# Recognition of a helix-turn-helix protein by a nanobody

The target is a helix-turn-helix domain-containing protein from Gammaproteobacteria, and the binder is a nanobody (VHH). All structures and binding effects described here are computed, not measured. Numbering is sequential along each chain.

Target sequence: MTFNDWVDDVGGIKPAADLLGEKPRSVRSWYHAERAPRQRSAKNIIEKSGYRVDWSGIYQPIETARVKAEAPA

Starting nanobody: QVQLVESGGRLVQTGGSLRLSCAASGDTFSIEDMGWFRQAPGKEREFVAAINWRGGDTYYADSVAGRFTISRDNAKNTVALQMNSLKPEDTAIYYCAAFLPDSDDSMKIYWGQGTQVTVSS

Here is the predicted structure of the unmutated complex.
């Protein structure tokens, strides 16, 4: 599953940040595809999700947001 | 500001092998990871593989694990993707990617122009 799917599944940005031990503002920036997580944070997401999020699931939301931003309105 | 130039994409037969290369130039000191994405016709760009610059750790999409090997030559600022046991579903434009820090816990991804890989049956 993607990172965004997992965040939604656990109840949103704040519950996800609590589960990860990450700052809510960092999770928000990743969730809104403003930035990609660093490798350490990406590994933490994969592990804390019980391996339900994989490396593809880390980067797919960012690519989806890029495509939407470039699509004709 | 980083410039990425891919090379090595070509037509190969199913079961064949191909090696892609990507040279990074510009402000390369800040690069933390480099890797490859690919985009098949009618699909979104998907992650393929990446390598950590300092630790050398590698990570792969499940669809390519065991068949593709990513490597890096730190002296030349290049990353390579060795693709073995190629299948028609590996046909795509392959994009080199550089991951640069944007904050303490986040990165931005920079892209090359892409190189076409076509695997014939």
């Amino acid at each position: 599953m993607t990172f965004n799917d997992w965040v939604d599944d656990v109840g949103g940005i704040k519950p996800a940040a609590d589960l990860l031990g990450e700052k809510p503002r960092s999770v928000r920036s990743w969730y809104h595809a403003e930035r990609a997580p660093r490798q350490r944070s990406a590994k933490n997401i994969i592990e804390k999700s019980g391996y339900r999020v994989d490396w593809s699931g880390i980067y797919q939301p960012i690519e989806t947001a890029r495509v939407k931003a470039e699509a004709p309105a | 500001q980083v410039q990425l130039v891919e090379s090595g994409g070509r037509l190969v037969q199913t079961g064949g092998s191909l090696r892609l290369s990507c040279a990074a130039s510009g402000d390369t000191f800040s690069i933390e990871d480099m890797g490859w994405f690919r985009q098949a016709p009618g699909k979104e760009r998907e992650f393929v593989a990446a390598i950590n610059w300092r630790g050398g750790d590698t990570y792969y999409a499940d669809s390519v694990a065991g068949r593709f090997t990513i490597s890096r030559d730190n002296a030349k600022n290049t990353v390579a993707l060795q693709m073995n046991s190629l299948k028609p579903e590996d046909t795509a434009i392959y994009y080199c990617a550089a991951f640069l820090p944007d904050s303490d816990d986040s990165m931005k991804i920079y892209w090359g122009q892409g190189t076409q890989v076509t695997v014939s049956s």

The nanobody starts with its CDR3 loop lying along the target's Arg35 to Arg38 stretch, where binder residues 105 and 107 make backbone-to-backbone hydrogen bonds. Its Phe37, Phe47 and Phe99 pack against the target's Tyr59, while its Glu32 and Asp57 form salt bridges with the target's Arg38 and Lys43. Each candidate mutates the running best, initially this design.

## 1. Asn52Asp + Asp105Asn + Lys108Tyr

In CDR2, Asn52 hydrogen-bonds to the target's Gln39. In CDR3, Asp105 contacts the target's Ser26, Trp30 and Arg38 but lies near the like-charged Glu22, and Lys108 has no steady partner. Together, the mutations appear to improve predicted binding greatly, and this candidate becomes the running best.

Asn105 keeps the backbone bond to Arg38 and hydrogen-bonds to the target's Glu22 and Ser41. Tyr108 packs against and hydrogen-bonds to the target's Arg35, while Asp52 only grazes Arg38. Replacing a repulsive acid with a hydrogen-bond donor plausibly helps, though no mutation is isolated and other contacts change too.

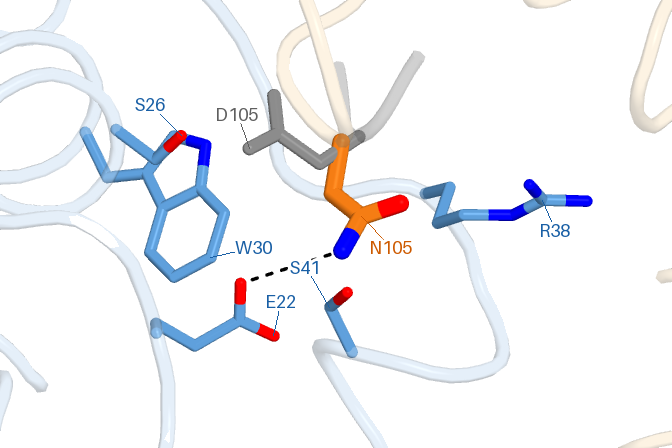
Asp105Asn near target Glu22, Arg38 and Ser41, with the old side chain gray, the new one orange and target residues blue. Here and below, any dashes link polar atoms that lie close in one sampled model; some don't hold up in repeat predictions, and the text doesn't count them.

## 2. Asp52Tyr + Tyr59Ser

Asp52 lightly touches the target's Arg38, and the binder's Tyr59, in CDR2, packs against the target's Gln39, Lys43 and Trp55. The variant behaves as a severely compromised binder in the prediction, with no reliable pose. Serine probably cannot cover the ring's surface, and tyrosine may crowd position 52.

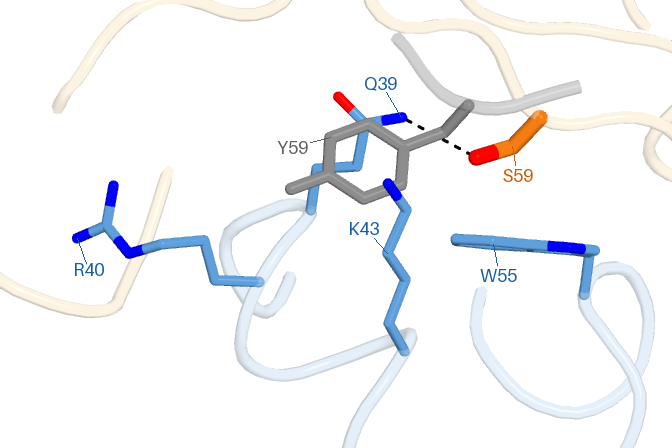
Binder Tyr59Ser beside target Gln39, Lys43 and Trp55.

## 3. Phe99Leu + Asn105Glu

Phe99, in CDR3, rests on the target's Tyr59, and Asn105 bonds to the target's Glu22, Ser41 and Arg38. If you make these mutations, predicted binding drops sharply and the placement becomes uncertain. Glutamate would return negative charge near Glu22, while leucine gives up ring-to-ring packing.

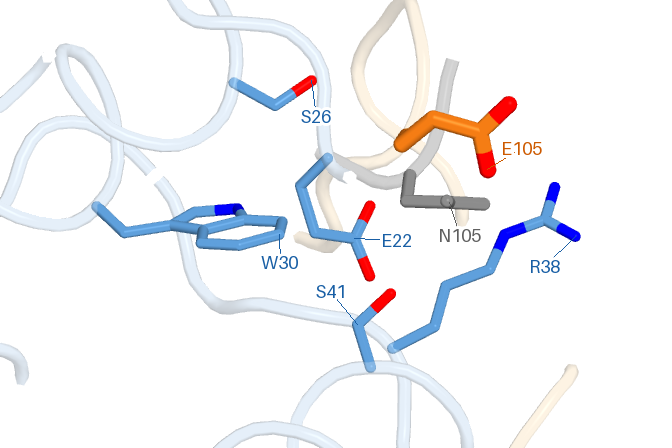
Asn105Glu beside target Glu22, Arg38 and Ser41.

## 4. Asp33Glu + Asp102Glu + Met107Gly

Asp33, in CDR1, hydrogen-bonds to the backbone of the target's Gln39. In CDR3, Asp102 pairs with the target's Arg35, and Met107 packs on Arg38 and bonds to Ala36 through the backbone. This variant is predicted to bind far less tightly than the running best, and no dependable complex emerges. Longer acids may overshoot their partners, and glycine may loosen the loop.

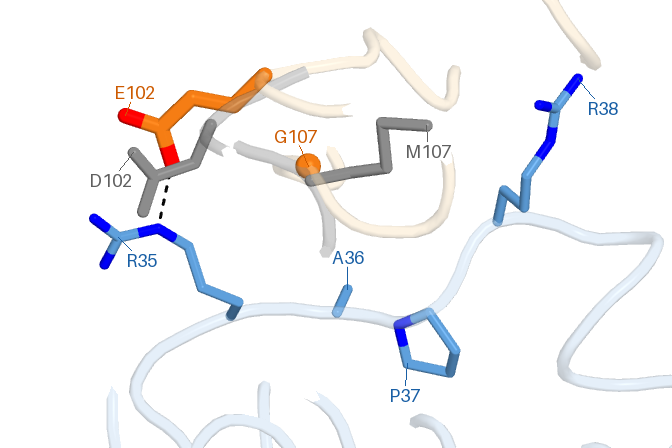
Met107Gly and Asp102Glu along target Arg35 to Arg38.

## 5. Ser106Tyr + Ile109Leu

In CDR3, Ser106 hydrogen-bonds to the target's Ser29 and Trp30 and touches Arg35, while Ile109 packs on Ala36. With these mutations, the complex is expected to form much less readily. No clear pose results, perhaps because tyrosine is too large for this polar niche, although leucine's different branching may also matter.

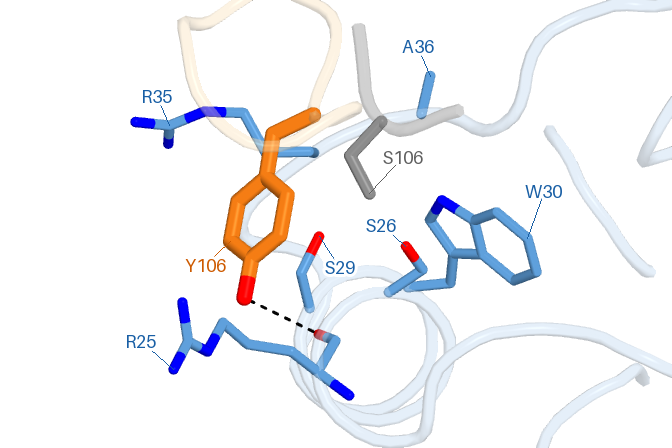
Ser106Tyr among target Ser29, Trp30 and Arg35.

## 6. Tyr59Ser + Phe99Gly + Ile109Gln

The binder's Tyr59 covers the target's Gln39, Lys43 and Trp55, while Phe99 and Ile109 meet the target's Tyr59 and Ala36. The combination appears to impair modelled binding severely, leaving the pose unresolved. Removing two rings and making a third packing residue polar probably strips away too much nonpolar contact.

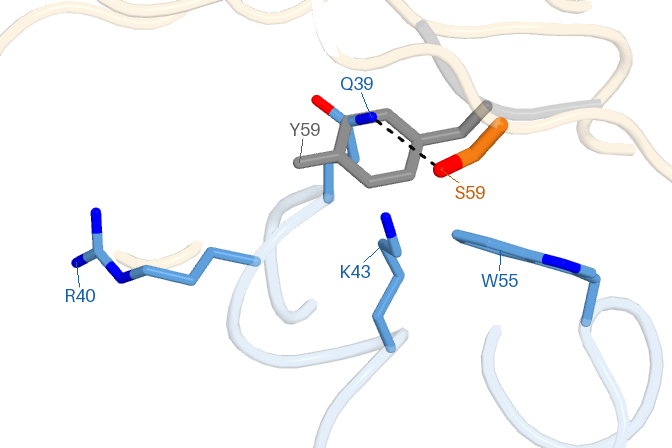
Binder Tyr59Ser with target Gln39, Arg40, Lys43 and Trp55.

## 7. Asp102Tyr + Ser106Asp

Asp102 forms a salt bridge with the target's Arg35, and Ser106 bonds to the target's Ser29 and Trp30. The variant behaves as an improved binder in the prediction and becomes the running best, retaining the mutations of candidate 1.

Asp106 keeps serine's hydrogen bonds and takes over the salt bridge. Tyr102 packs on Arg35 and hydrogen-bonds to the target's Arg25. Elsewhere, Asp52 gains a salt bridge with the target's Arg38, and Tyr108 loses its hydrogen bond to Arg35. The pair may cooperate, with the relocated acid freeing position 102 for a ring.

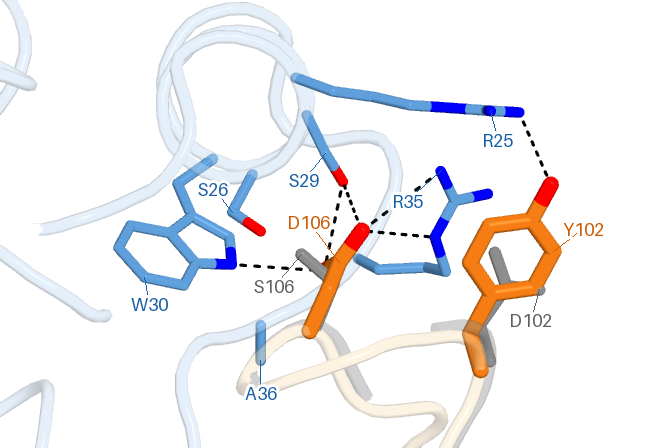
Ser106Asp and Asp102Tyr near target Arg25, Ser29, Trp30 and Arg35.

## 8. Asp52Tyr + Tyr102Asp + Asn105His

Asp52 pairs with the target's Arg38, Tyr102 contacts Arg25 and Arg35, and Asn105 bonds to Glu22 and Ser41. If you make all three mutations, predicted binding falls steeply, without a trustworthy pose. Likely costs include the lost salt bridge at 52 and histidine's poor fit to asparagine's bonding geometry.

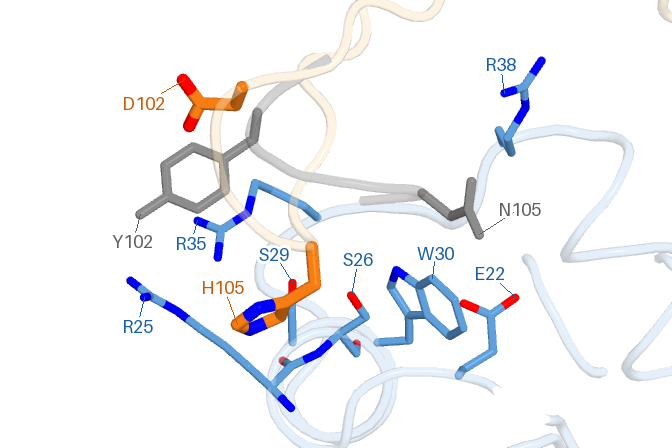
Asn105His and Tyr102Asp, laid onto the earlier design's pose, near target Glu22, Arg25 and Arg35.

## 9. Tyr59His + Tyr102Asp + Asp106Ser

The binder's Tyr59 packs on the target's Gln39, Arg40, Lys43 and Trp55. Tyr102 and Asp106 share the target's Arg35. This variant is computed to bind much more weakly than the running best.

The pose shifts. His59 hydrogen-bonds to Gln39 and keeps Trp55 but loses Arg40 and Lys43. Asp102 recovers the Arg35 salt bridge, and Ser106 bonds only to the target's Trp30. Undoing candidate 7 probably explains part of the loss, and the smaller ring may add to it.

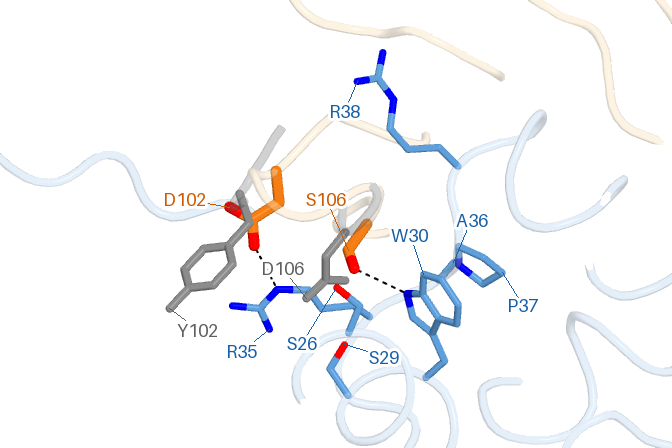
Asp106Ser and Tyr102Asp near target Ser29, Trp30 and Arg35.

## 10. Phe99Met + Asp106Tyr

Phe99 packs on the target's Gln39 and Tyr59, and Asp106 links the target's Ser29, Trp30 and Arg35. After these mutations, the complex is predicted to form far less readily, and its arrangement is uncertain. Tyrosine removes the charge at 106 and may again be too bulky, while methionine lacks a flat packing face.

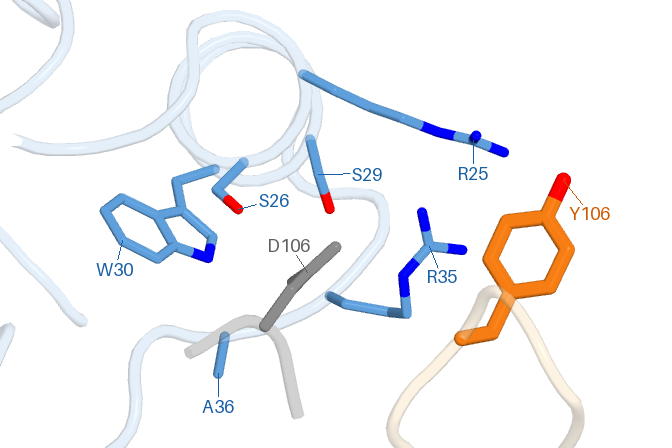
Asp106Tyr, laid onto the earlier design's pose, among target Ser29, Trp30 and Arg35.

## 11. Asp52Phe + Asp106Leu + Tyr108Lys

Asp52 and Asp106 pair with the target's Arg38 and Arg35, respectively, and Tyr108 lies against Arg35. The mutations appear to weaken predicted binding greatly, with no convincing pose. Neither nonpolar replacement can form a salt bridge, and lysine may add repulsion near these arginines.

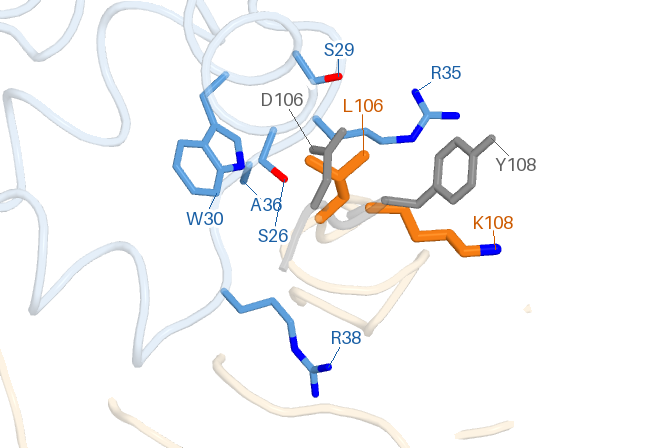
Asp106Leu and Tyr108Lys near target Trp30, Arg35 and Arg38.

## 12. Tyr59Phe + Tyr102Ile + Tyr108Gly

The binder's Tyr59 sits against the target's Gln39, Arg40, Lys43 and Trp55, while Tyr102 and Tyr108 both pack on Arg35. The variant is modelled as a much poorer binder, without a settled pose. Losing both rings around Arg35 could account for this, so the value of the hydroxyl at 59 remains unknown.

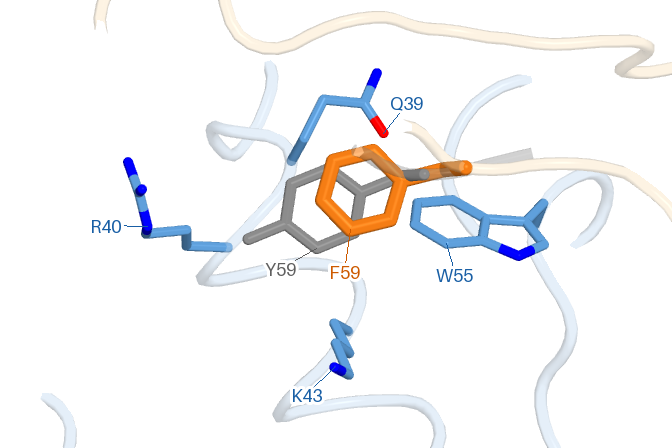
Binder Tyr59Phe against target Gln39, Arg40, Lys43 and Trp55.

## 13. Ala50Asn + Asp52Tyr

In CDR2, Ala50 touches the target's Gln39, and Asp52 pairs with Arg38. If you enlarge both in this way, expected binding goes far down and no reliable placement is found. Crowding and the lost salt bridge are both plausible causes.

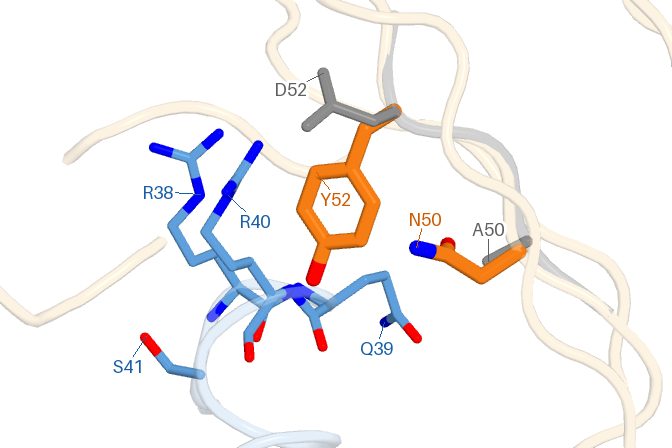
Asp52Tyr and Ala50Asn, laid onto the earlier design's pose, beside target Arg38 and Gln39.

## 14. Asp104Leu + Asp106Asn

In the running best, these CDR3 acids form salt bridges, Asp104 with the target's Lys23 and Asp106 with Arg35. The variant is predicted to bind far less tightly.

Leu104 finds no steady partner. Asn106 still contacts the target's Trp30 and Arg35 but loses the salt bridge and the bond to Ser29. The links from binder Asp52 to Arg38 and from Asn105 to Ser41 also disappear. Since asparagine nearly preserves aspartate's shape, charge probably matters, though Leu104 may share the cost.

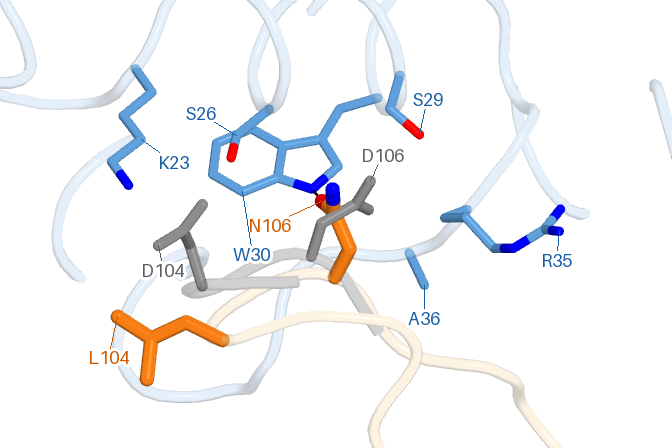
Asp106Asn and Asp104Leu near target Lys23, Trp30 and Arg35.

## 15. Tyr102Glu + Asn105Thr + Asp106Ser

These three CDR3 residues bond to the target's Arg25, Glu22, Ser41, Ser29, Trp30 and Arg35. If the binder undergoes these mutations, its complex is expected to form much less readily, and the pose is ill defined. Threonine may be too short to bridge Glu22 and Ser41, while the other mutations dismantle the arrangement around Arg35.

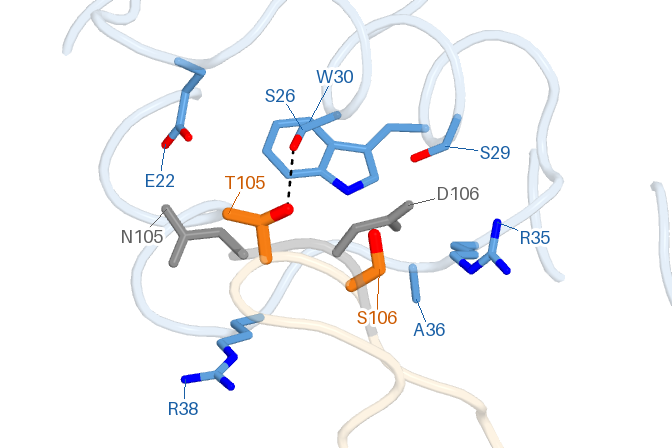
Asn105Thr and Asp106Ser near target Glu22, Ser29, Trp30 and Arg35.

## 16. Phe99Ile + Tyr102Arg

Phe99 packs on the target's Gln39 and Tyr59, and Tyr102 contacts its Arg25 and Arg35. The pair appears to impair computed binding severely, yielding no credible pose. Arginine would face two like charges, and branched isoleucine may pack less well than a ring.

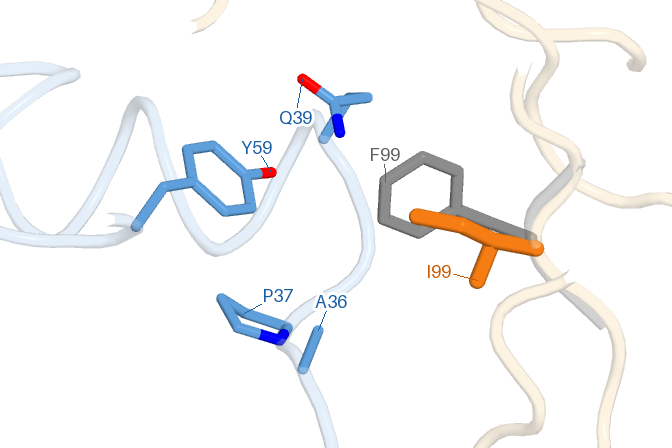
Phe99Ile, laid onto the earlier design's pose, near target Gln39 and Tyr59.

## What the predictions favor

The overall best is candidate 7, carrying Asn52Asp + Asp102Tyr + Asp105Asn + Ser106Asp + Lys108Tyr. It is predicted to bind far better than the start, with a confidently modelled interface.

Final nanobody: QVQLVESGGRLVQTGGSLRLSCAASGDTFSIEDMGWFRQAPGKEREFVAAIDWRGGDTYYADSVAGRFTISRDNAKNTVALQMNSLKPEDTAIYYCAAFLPYSDNDMYIYWGQGTQVTVSS

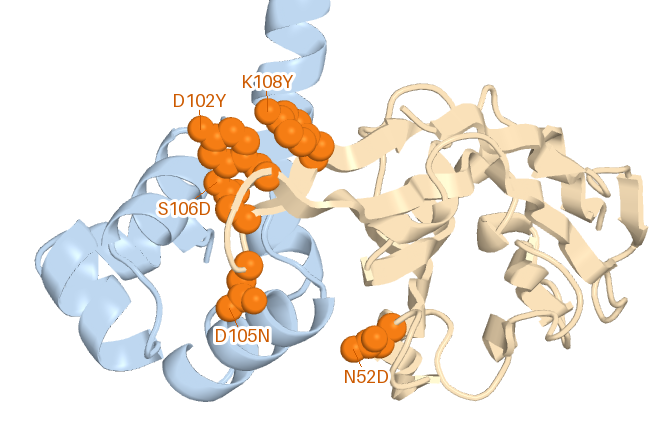
The final complex, with the target pale blue, the binder pale orange and side chains that differ from the start as orange spheres.

The predictions favor acids placed against the target's basic residues: binder Glu32 and Asp52 at Arg38, Asp104 at Lys23, and Asp106 at Arg35. Position 106 seems to suit a compact acid that also accepts hydrogen bonds from the target's Ser29 and Trp30. Position 105, beside the target's Glu22, is best served by neutral asparagine among the residues tried.

They also favor rings, with binder Tyr102 and Tyr108 against the target's Arg35, Phe99 against the target's Tyr59, and the binder's own Tyr59 across Gln39, Arg40, Lys43 and Trp55. Binder residues 105 and 107 hold the backbone pairing with the target's Arg38 and Ala36.

The changes to avoid are bulky side chains at binder positions 52 and 106, an acid at 105, positive charge near the target's Arg35, and loss of the packing rings or salt bridges. Because every candidate combines mutations, each of these preferences is an inference.